Student: The target is a DUF732 domain-containing protein from Mycobacteriaceae. Where does the minibinder sit on it?

Tutor: Across a largely helical surface and neighbouring loops, with hydrophobic patches and several acidic side chains. All structures and outcomes here are computed predictions, not measurements.

Student: The target sequence is: MHIRRGIAAVAAVCGSVLMAGTANADQYDFISDLDNSGVYYGSIVDMIDIGKELCHELRHGVSPSLVLGKLANTGFAPAEAAIVLMSAVNNMCLDVKPDVVAWARAQGYTGPV

The starting binder is: WTRDEILWVAGILAAHAAYTGSKAFRETAELFEENADDPEAVHEIVRAQMLKSGPKTLESYRRAPEAVQ

This is the structural model for those sequences.
């Protein structure tokens, strides 16, 4: 099920605090992507928090290369680090995806995103 | 996994390798590119690498040095 149903439900909540109906779903969609990709993490709570932290860093202009380097030093192997970055951006901070794409393009990547 | 997703992950890996000179990221990008039409092979590449896992905690991420790019 795509998130369009949840978006419509959020839009219908007039006069009260909008529940971002996918707030918890975003972080669990991130975890689901990691599970499906074979990325290992020891703690769901820590992994979600890492995702939130890297999204915060990207929103404040931190380079994707710095994020990838920190992930590697945290213990993620190269494939794992790249998947974590992609999955967090796609599920939890899609607003930064243009910046990540621009970074990759600047390094010579011309393929699909 | 779609081909496009595999290629995007390979692009992320290659972009980092170009920026830092990392051989490990470069070699991983090449493995993903070579297997872009074989998602089971890509999954096995990820599995083989995950065996080198570190602690993977928020504290370790926050303390991770900027020296690794």
């Amino acid at each position: 099920m795509h998130i369009r149903r949840g978006i419509a439900a959020v839009a219908a909540v007039c006069g009260s605090v909008l529940m971002a109906g996918t707030a918890n779903a975003d972080q669990y969609d991130f975890i689901s992507d990691l599970d499906n990709s074979g990325v290992y993490y020891g703690s769901i709570v820590d992994m979600i928090d890492i995702g939130k932290e890297l999204c915060h860093e990207l929103r404040h202009g931190v380079s994707p290369s710095l994020v990838l380097g920190k992930l590697a030093n945290t213990g993620f192997a190269p494939a794992e680090a790249a998947i974590v970055l992609m999955s967090a951006v796609n599920n939890m901070c899609l607003d930064v995806k243009p910046d990540v794409v621009a970074w990759a393009r600047a390094q010579g990547y011309t393929g699909p995103v | 996994w779609t081909r496009d997703e595999i290629l995007w992950v390979a692009g992320i890996l290659a972009a980092h390798a170009a920026y830092t000179g990392s051989k490990a990221f470069r070699e991983t990008a090449e493995l993903f590119e070579e297997n872009a039409d074989d998602p089971e092979a890509v999954h096995e590449i990820v599995r083989a690498q995950m065996l080198k896992s570190g602690p993977k905690t928020l504290e370790s991420y926050r303390r991770a040095p900027e020296a690794v790019q």

Our opening round makes binder substitutions V9->L and K56->I. V9, in helix 1, touches target I83 and M86. Loop residue K56 contacts target Y40 and T74 to F76, and salt-bridges E80. How does recognition change?

Tutor: Predicted recognition is about the same, so the start remains the working design. L9 adds target A82, while I56 rests against Y40 and F76 without the salt bridge. Nonpolar contact may offset that loss.

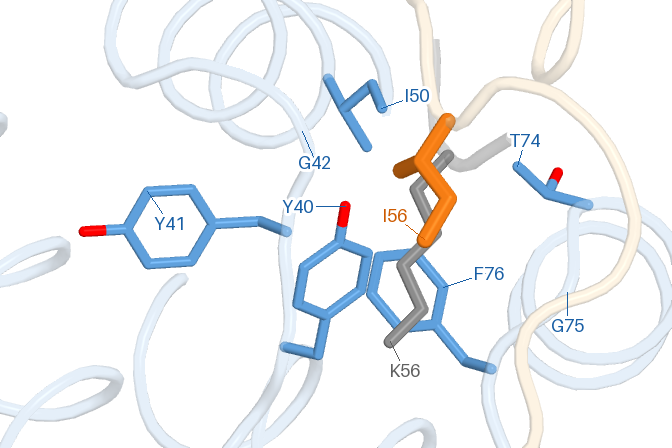
K56->I near target Y40 and F76, with the old side chain gray, the new one orange and target residues blue. The close-ups each come from a single predicted structure, whose polar contacts are dashed; some don't hold up in repeat predictions, and the text doesn't count them.

Student: H43, in helix 3, only grazes target N36, S37 and G38. Briefly: H43->R and binding?

Tutor: It improves predicted binding and joins the working design. R43 merely brushes target N36, so the contacts don't explain the gain.

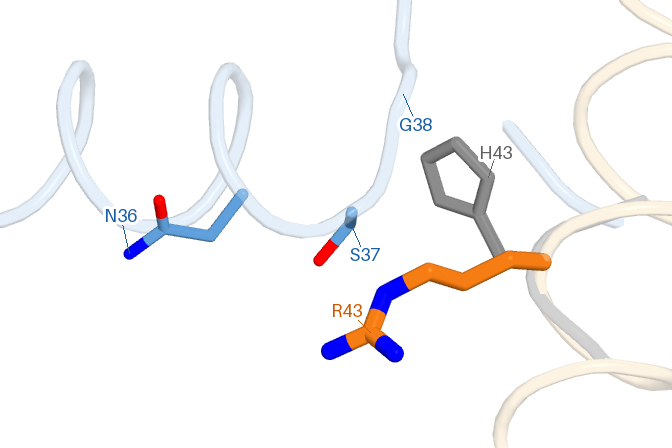
H43->R beside target N36, S37 and G38.

Student: Also in helix 3, Q49 touches target A77 and A79, hydrogen-bonding to the latter's backbone. Would Q49->V with R43->Q be worth keeping?

Tutor: No, predicted binding declines. Q43 bonds to the backbone of target S37, but V49 has no lasting contact. Losing Q49's bond may matter, though either substitution could be responsible.

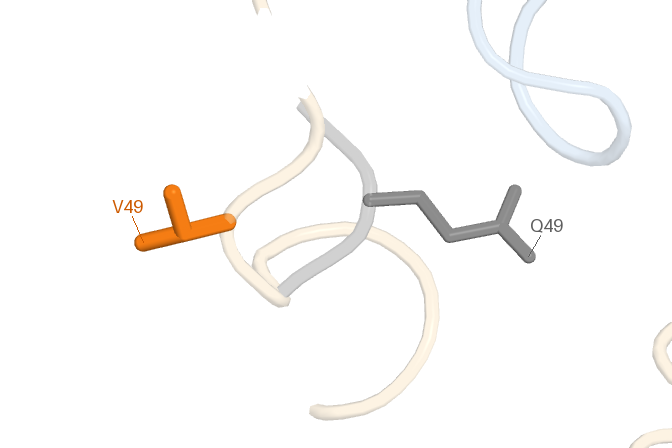
Q49->V, with the old binder overlaid on the new pose and no target residue close enough to draw.

Student: How does Q49->E alone, at that same contact, alter recognition?

Tutor: Modelled recognition worsens, although E49 keeps those contacts and adds target P78 and a bond to E80's backbone. Perhaps a negative charge is costly so near the acidic E80.

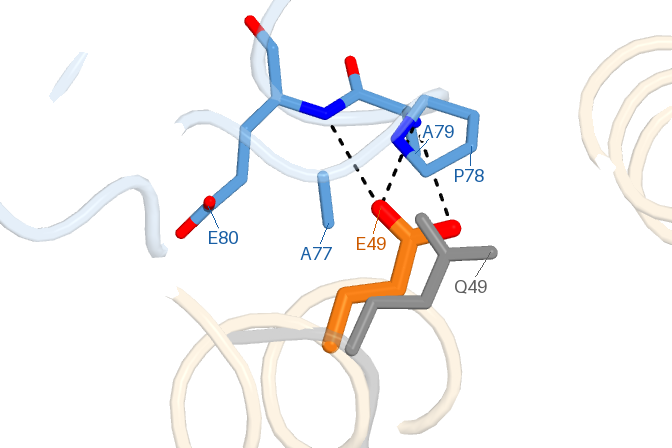
Q49->E beside target A77, P78, A79 and E80.

Student: Back to V9, against target I83 and M86. In brief, V9->I and binding?

Tutor: It impairs predicted binding. I9 touches the same residues, so the contacts offer no explanation.

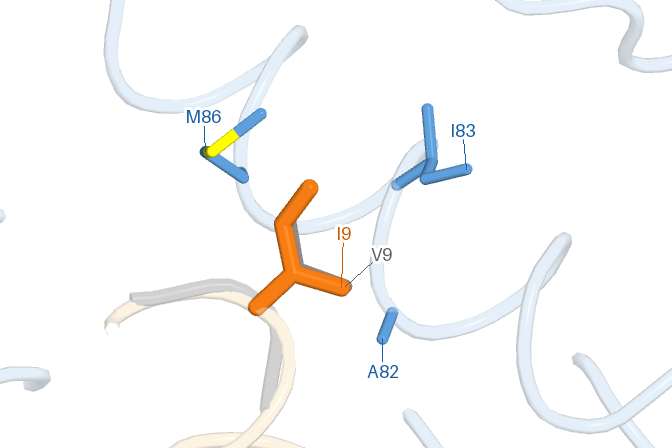
V9->I beside target A82, I83 and M86.

Student: W8, in helix 1, nestles among target M86, V100, V101, A104, Y109 and V113, and K56 still pairs with target E80. Are W8->F and K56->R worth adopting?

Tutor: No, binding is expected to decline. F8 gains target K97 and a backbone bond to Y109 but loses V100 and A104, while R56 retains the salt bridge. The smaller ring may fill the pocket less well, though its effect isn't isolated.

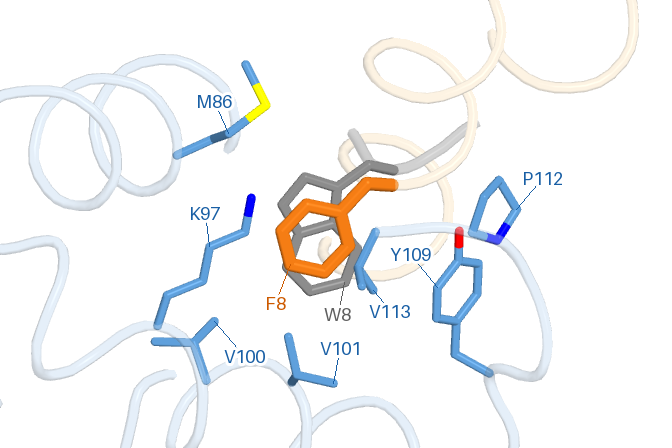
W8->F among target M86, K97, V100, V101, Y109 and V113.

Student: Y19, in helix 1, touches target S65, and loop residue E66 touches target L66. What do Y19->V and E66->G do to recognition?

Tutor: Predicted recognition improves, and both are carried forward. V19 meets target S65 and Q107, while G66 makes little contact. Shedding bulk or charge at these edges may help, but neither substitution can take sole credit.

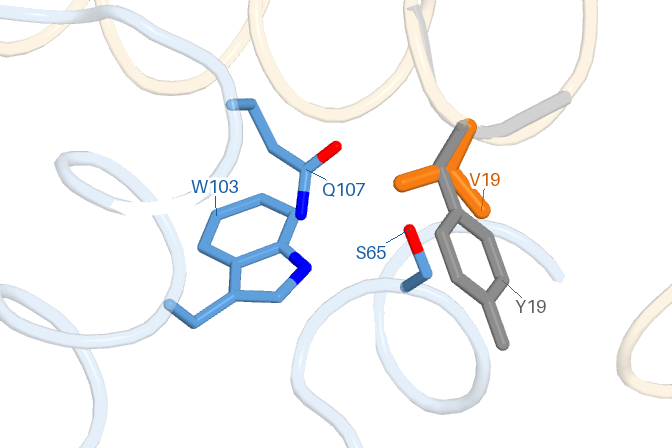
Y19->V beside target S65, W103 and Q107.

Student: L13, in helix 1, lies against target P78 and A82, and M50, in helix 3, against target Y40. Briefly: L13->Y plus M50->F?

Tutor: They greatly impair predicted binding. Y13 hydrogen-bonds to the target backbone from P78 to E80, but F50 loses steady contact and binder V9 leaves target I83. The larger rings may disturb the fit; either could be at fault.

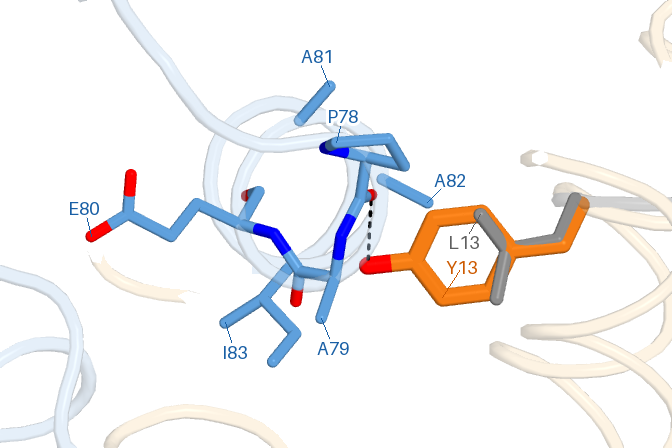
L13->Y beside the target stretch from P78 to I83.

Student: I12, in helix 1, contacts target L68, A82, M86 and W103. F25, in helix 2, covers target A72 and P78. Would I12->F with F25->G be worth keeping?

Tutor: No, computed binding declines. F12 trades target A82 for P64, L85 and V100, while G25 scarcely reaches P78. Glycine removes packing and may loosen the helix, though crowding by F12 is also possible.

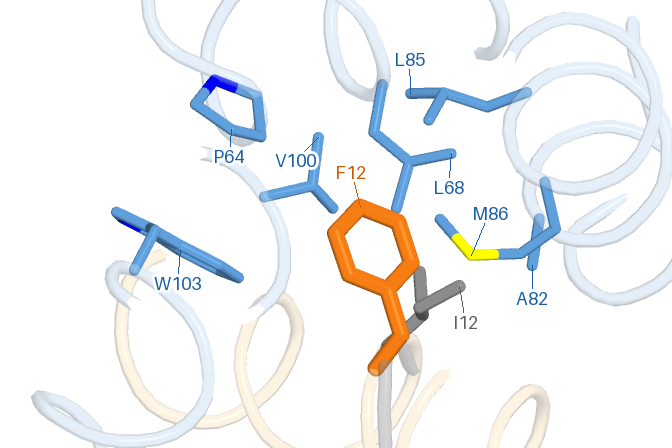
I12->F among target L68, L85, M86, V100 and W103.

Student: W1, at the binder's tip, touches target S37 and I83, while A24, in helix 2, skims target P78. How do W1->M and A24->E alter recognition?

Tutor: It improves in the prediction, and both enter the working design. Binder M1 keeps target I83, and E24 still only skims P78. Elsewhere, binder E5 meets target M86, and binder R43 and S53 bond to target D35's backbone and E80, respectively. The benefit may therefore be indirect, and could come from either substitution.

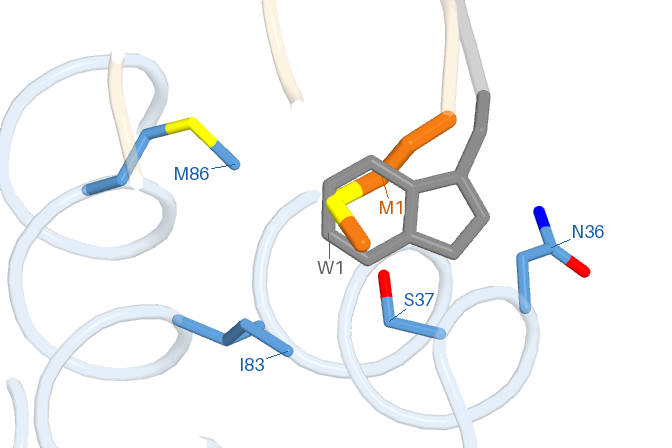
W1->M near target N36, S37, I83 and M86.

Student: V9 still touches target I83 and M86, and M50 target Y40. In short, V9->W with M50->N?

Tutor: Little predicted effect, so neither is kept. W9 has the same partners, and N50 retains target Y40 while bonding to G38's backbone. Size alone apparently doesn't explain isoleucine's result at position 9.

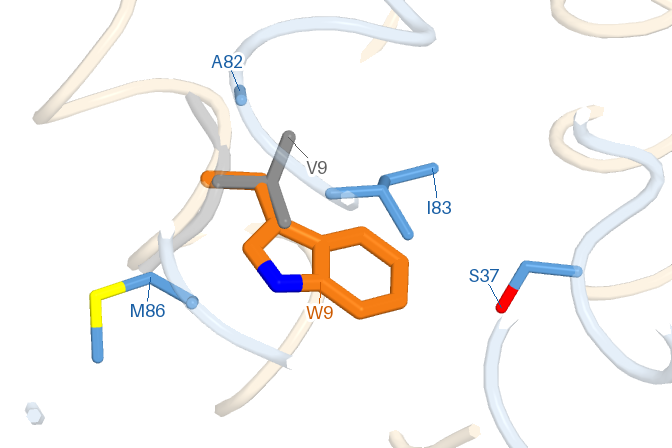
V9->W beside target S37, A82, I83 and M86.

Student: D4, in helix 1, rests on target P112. Is D4->S worth adopting alongside M50->S at the Y40 contact?

Tutor: Not especially; predicted binding barely changes. S4 keeps target P112, and S50 swaps Y40 for a hydrogen bond to E80, possibly an even exchange.

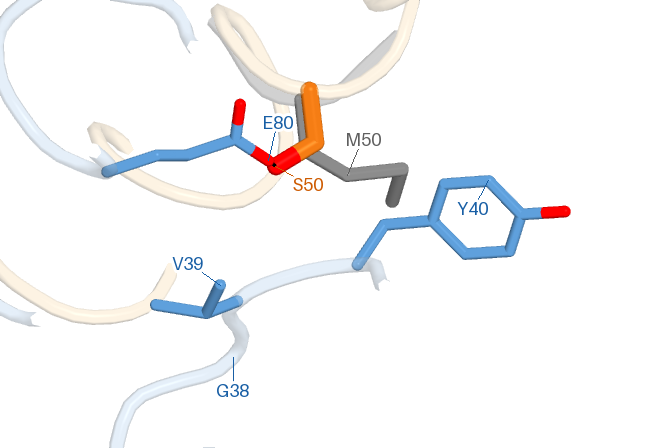
M50->S near target G38, V39, Y40 and E80.

Student: L58, in helix 4, leans on target D49 and I50. How does L58->I affect recognition?

Tutor: Modelled recognition is essentially unchanged, so leucine stays. I58 adds target E53 and a backbone bond to D46, but contacts lost elsewhere may cancel the gain.

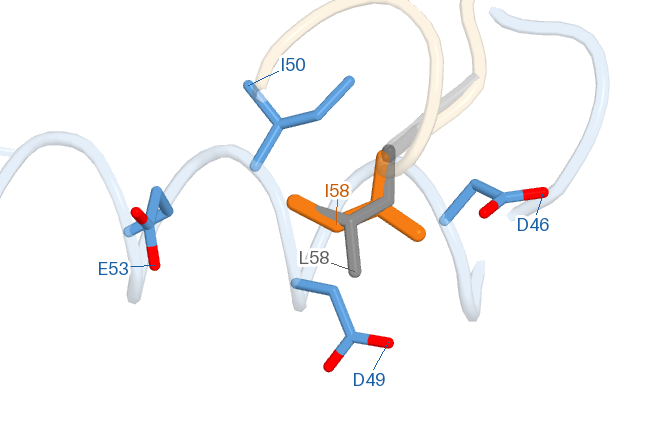
L58->I beside target D46, D49, I50 and E53.

Student: K56 lies along target T74 to F76, bonding to Y40's backbone and E80. Briefly: K56->M and binding?

Tutor: No appreciable effect is predicted, and lysine stays. M56 loses those polar bonds but sits against target Y40, Y41 and T74 to F76. As with isoleucine, packing seems able to replace the salt bridge.

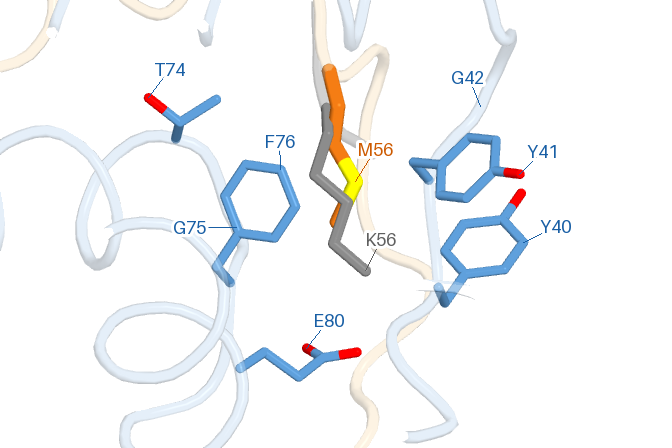
K56->M among target Y40, Y41, T74, F76 and E80.

Student: Y61, in helix 4, contacts target I50, E53, K70 and L71 and hydrogen-bonds to E57. Would Y61->F be worth keeping?

Tutor: Not especially; expected binding hardly moves. F61 loses target E53 and E57, keeps the rest and gains L54, suggesting that the hydroxyl is dispensable.

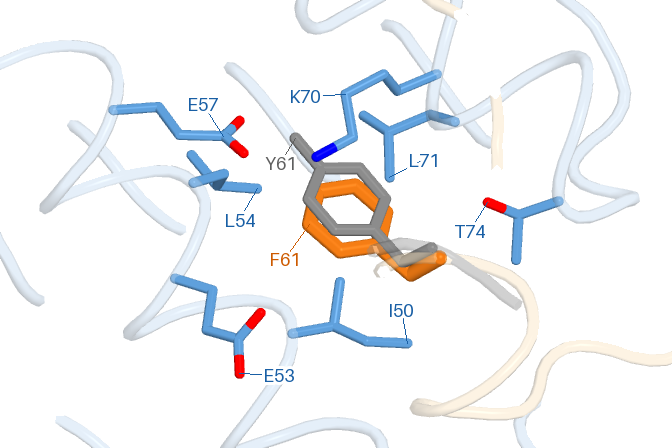
Y61->F among target I50, L54, E57, K70 and L71.

Student: How does D4->M, at the contact with target P112, alter recognition?

Tutor: Predicted recognition holds level, so D4 remains. M4 also touches target P112, a contact that seems undemanding about side-chain chemistry.

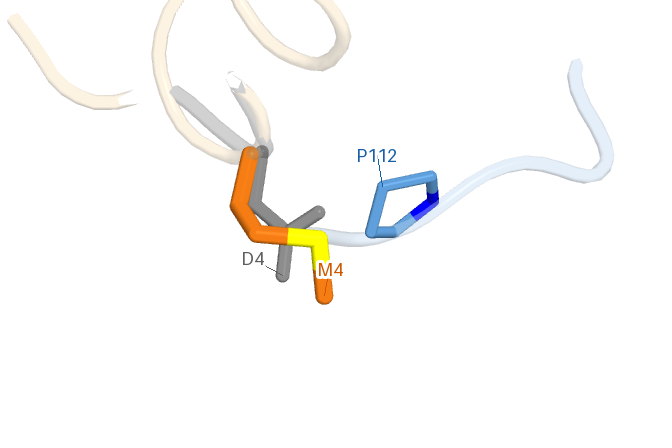
D4->M beside target P112.

Student: V19 touches target S65 and Q107, and L58 target D49 and I50. In brief, V19->A with L58->I?

Tutor: Essentially no predicted effect, and neither is adopted. A19 only grazes its partners, while I58 again adds target D46 and E53. Since L58->I alone is neutral, valine's contacts probably contribute little.

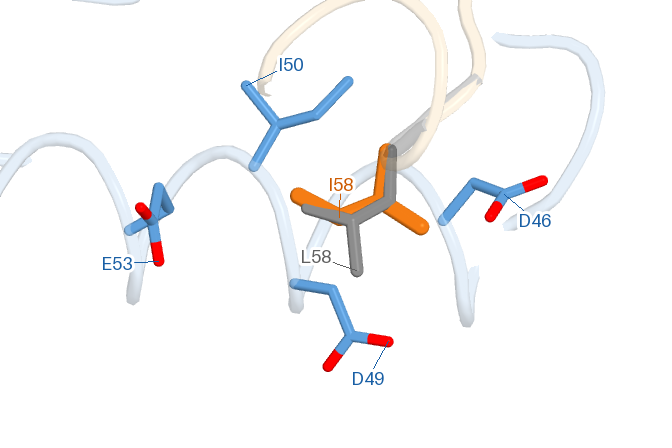
L58->I near target D46, D49, I50 and E53.

Student: Which design comes out best overall?

Tutor: The one carrying W1->M, Y19->V, A24->E, H43->R and E66->G. It ranks far above the start, with a confidently predicted interface. Its sequence is: MTRDEILWVAGILAAHAAVTGSKEFRETAELFEENADDPEAVREIVRAQMLKSGPKTLESYRRAPGAVQ

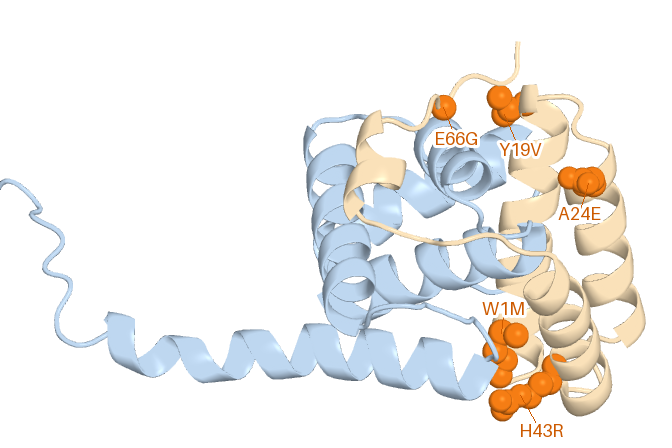
The whole final complex, with the target pale blue, the binder pale orange and side chains that differ from the start as orange spheres.

Student: So what does this target want from a binder?

Tutor: The predictions favor a hydrophobic face on helix 1, with W8, V9, I12 and L13 against the target surface around A82, I83, M86 and W103. Binder F25 covers target P78, neutral Q49 bonds to target A79's backbone, and an aromatic ring at binder position 61 meets target I50 and L71. They also favor arginine over histidine at 43 and, as pairs, M1 with E24 and V19 with G66. Binder positions 4, 56 and 58 tolerate some variety, and 50 accepts small polar residues in the pairs tried.

They disfavor glutamate at 49 and isoleucine at 9. Judged only as pairs, Q43 with V49, F8 with R56, F12 with G25 and especially Y13 with F50 are best avoided. Added contacts alone are no assurance of better predicted binding.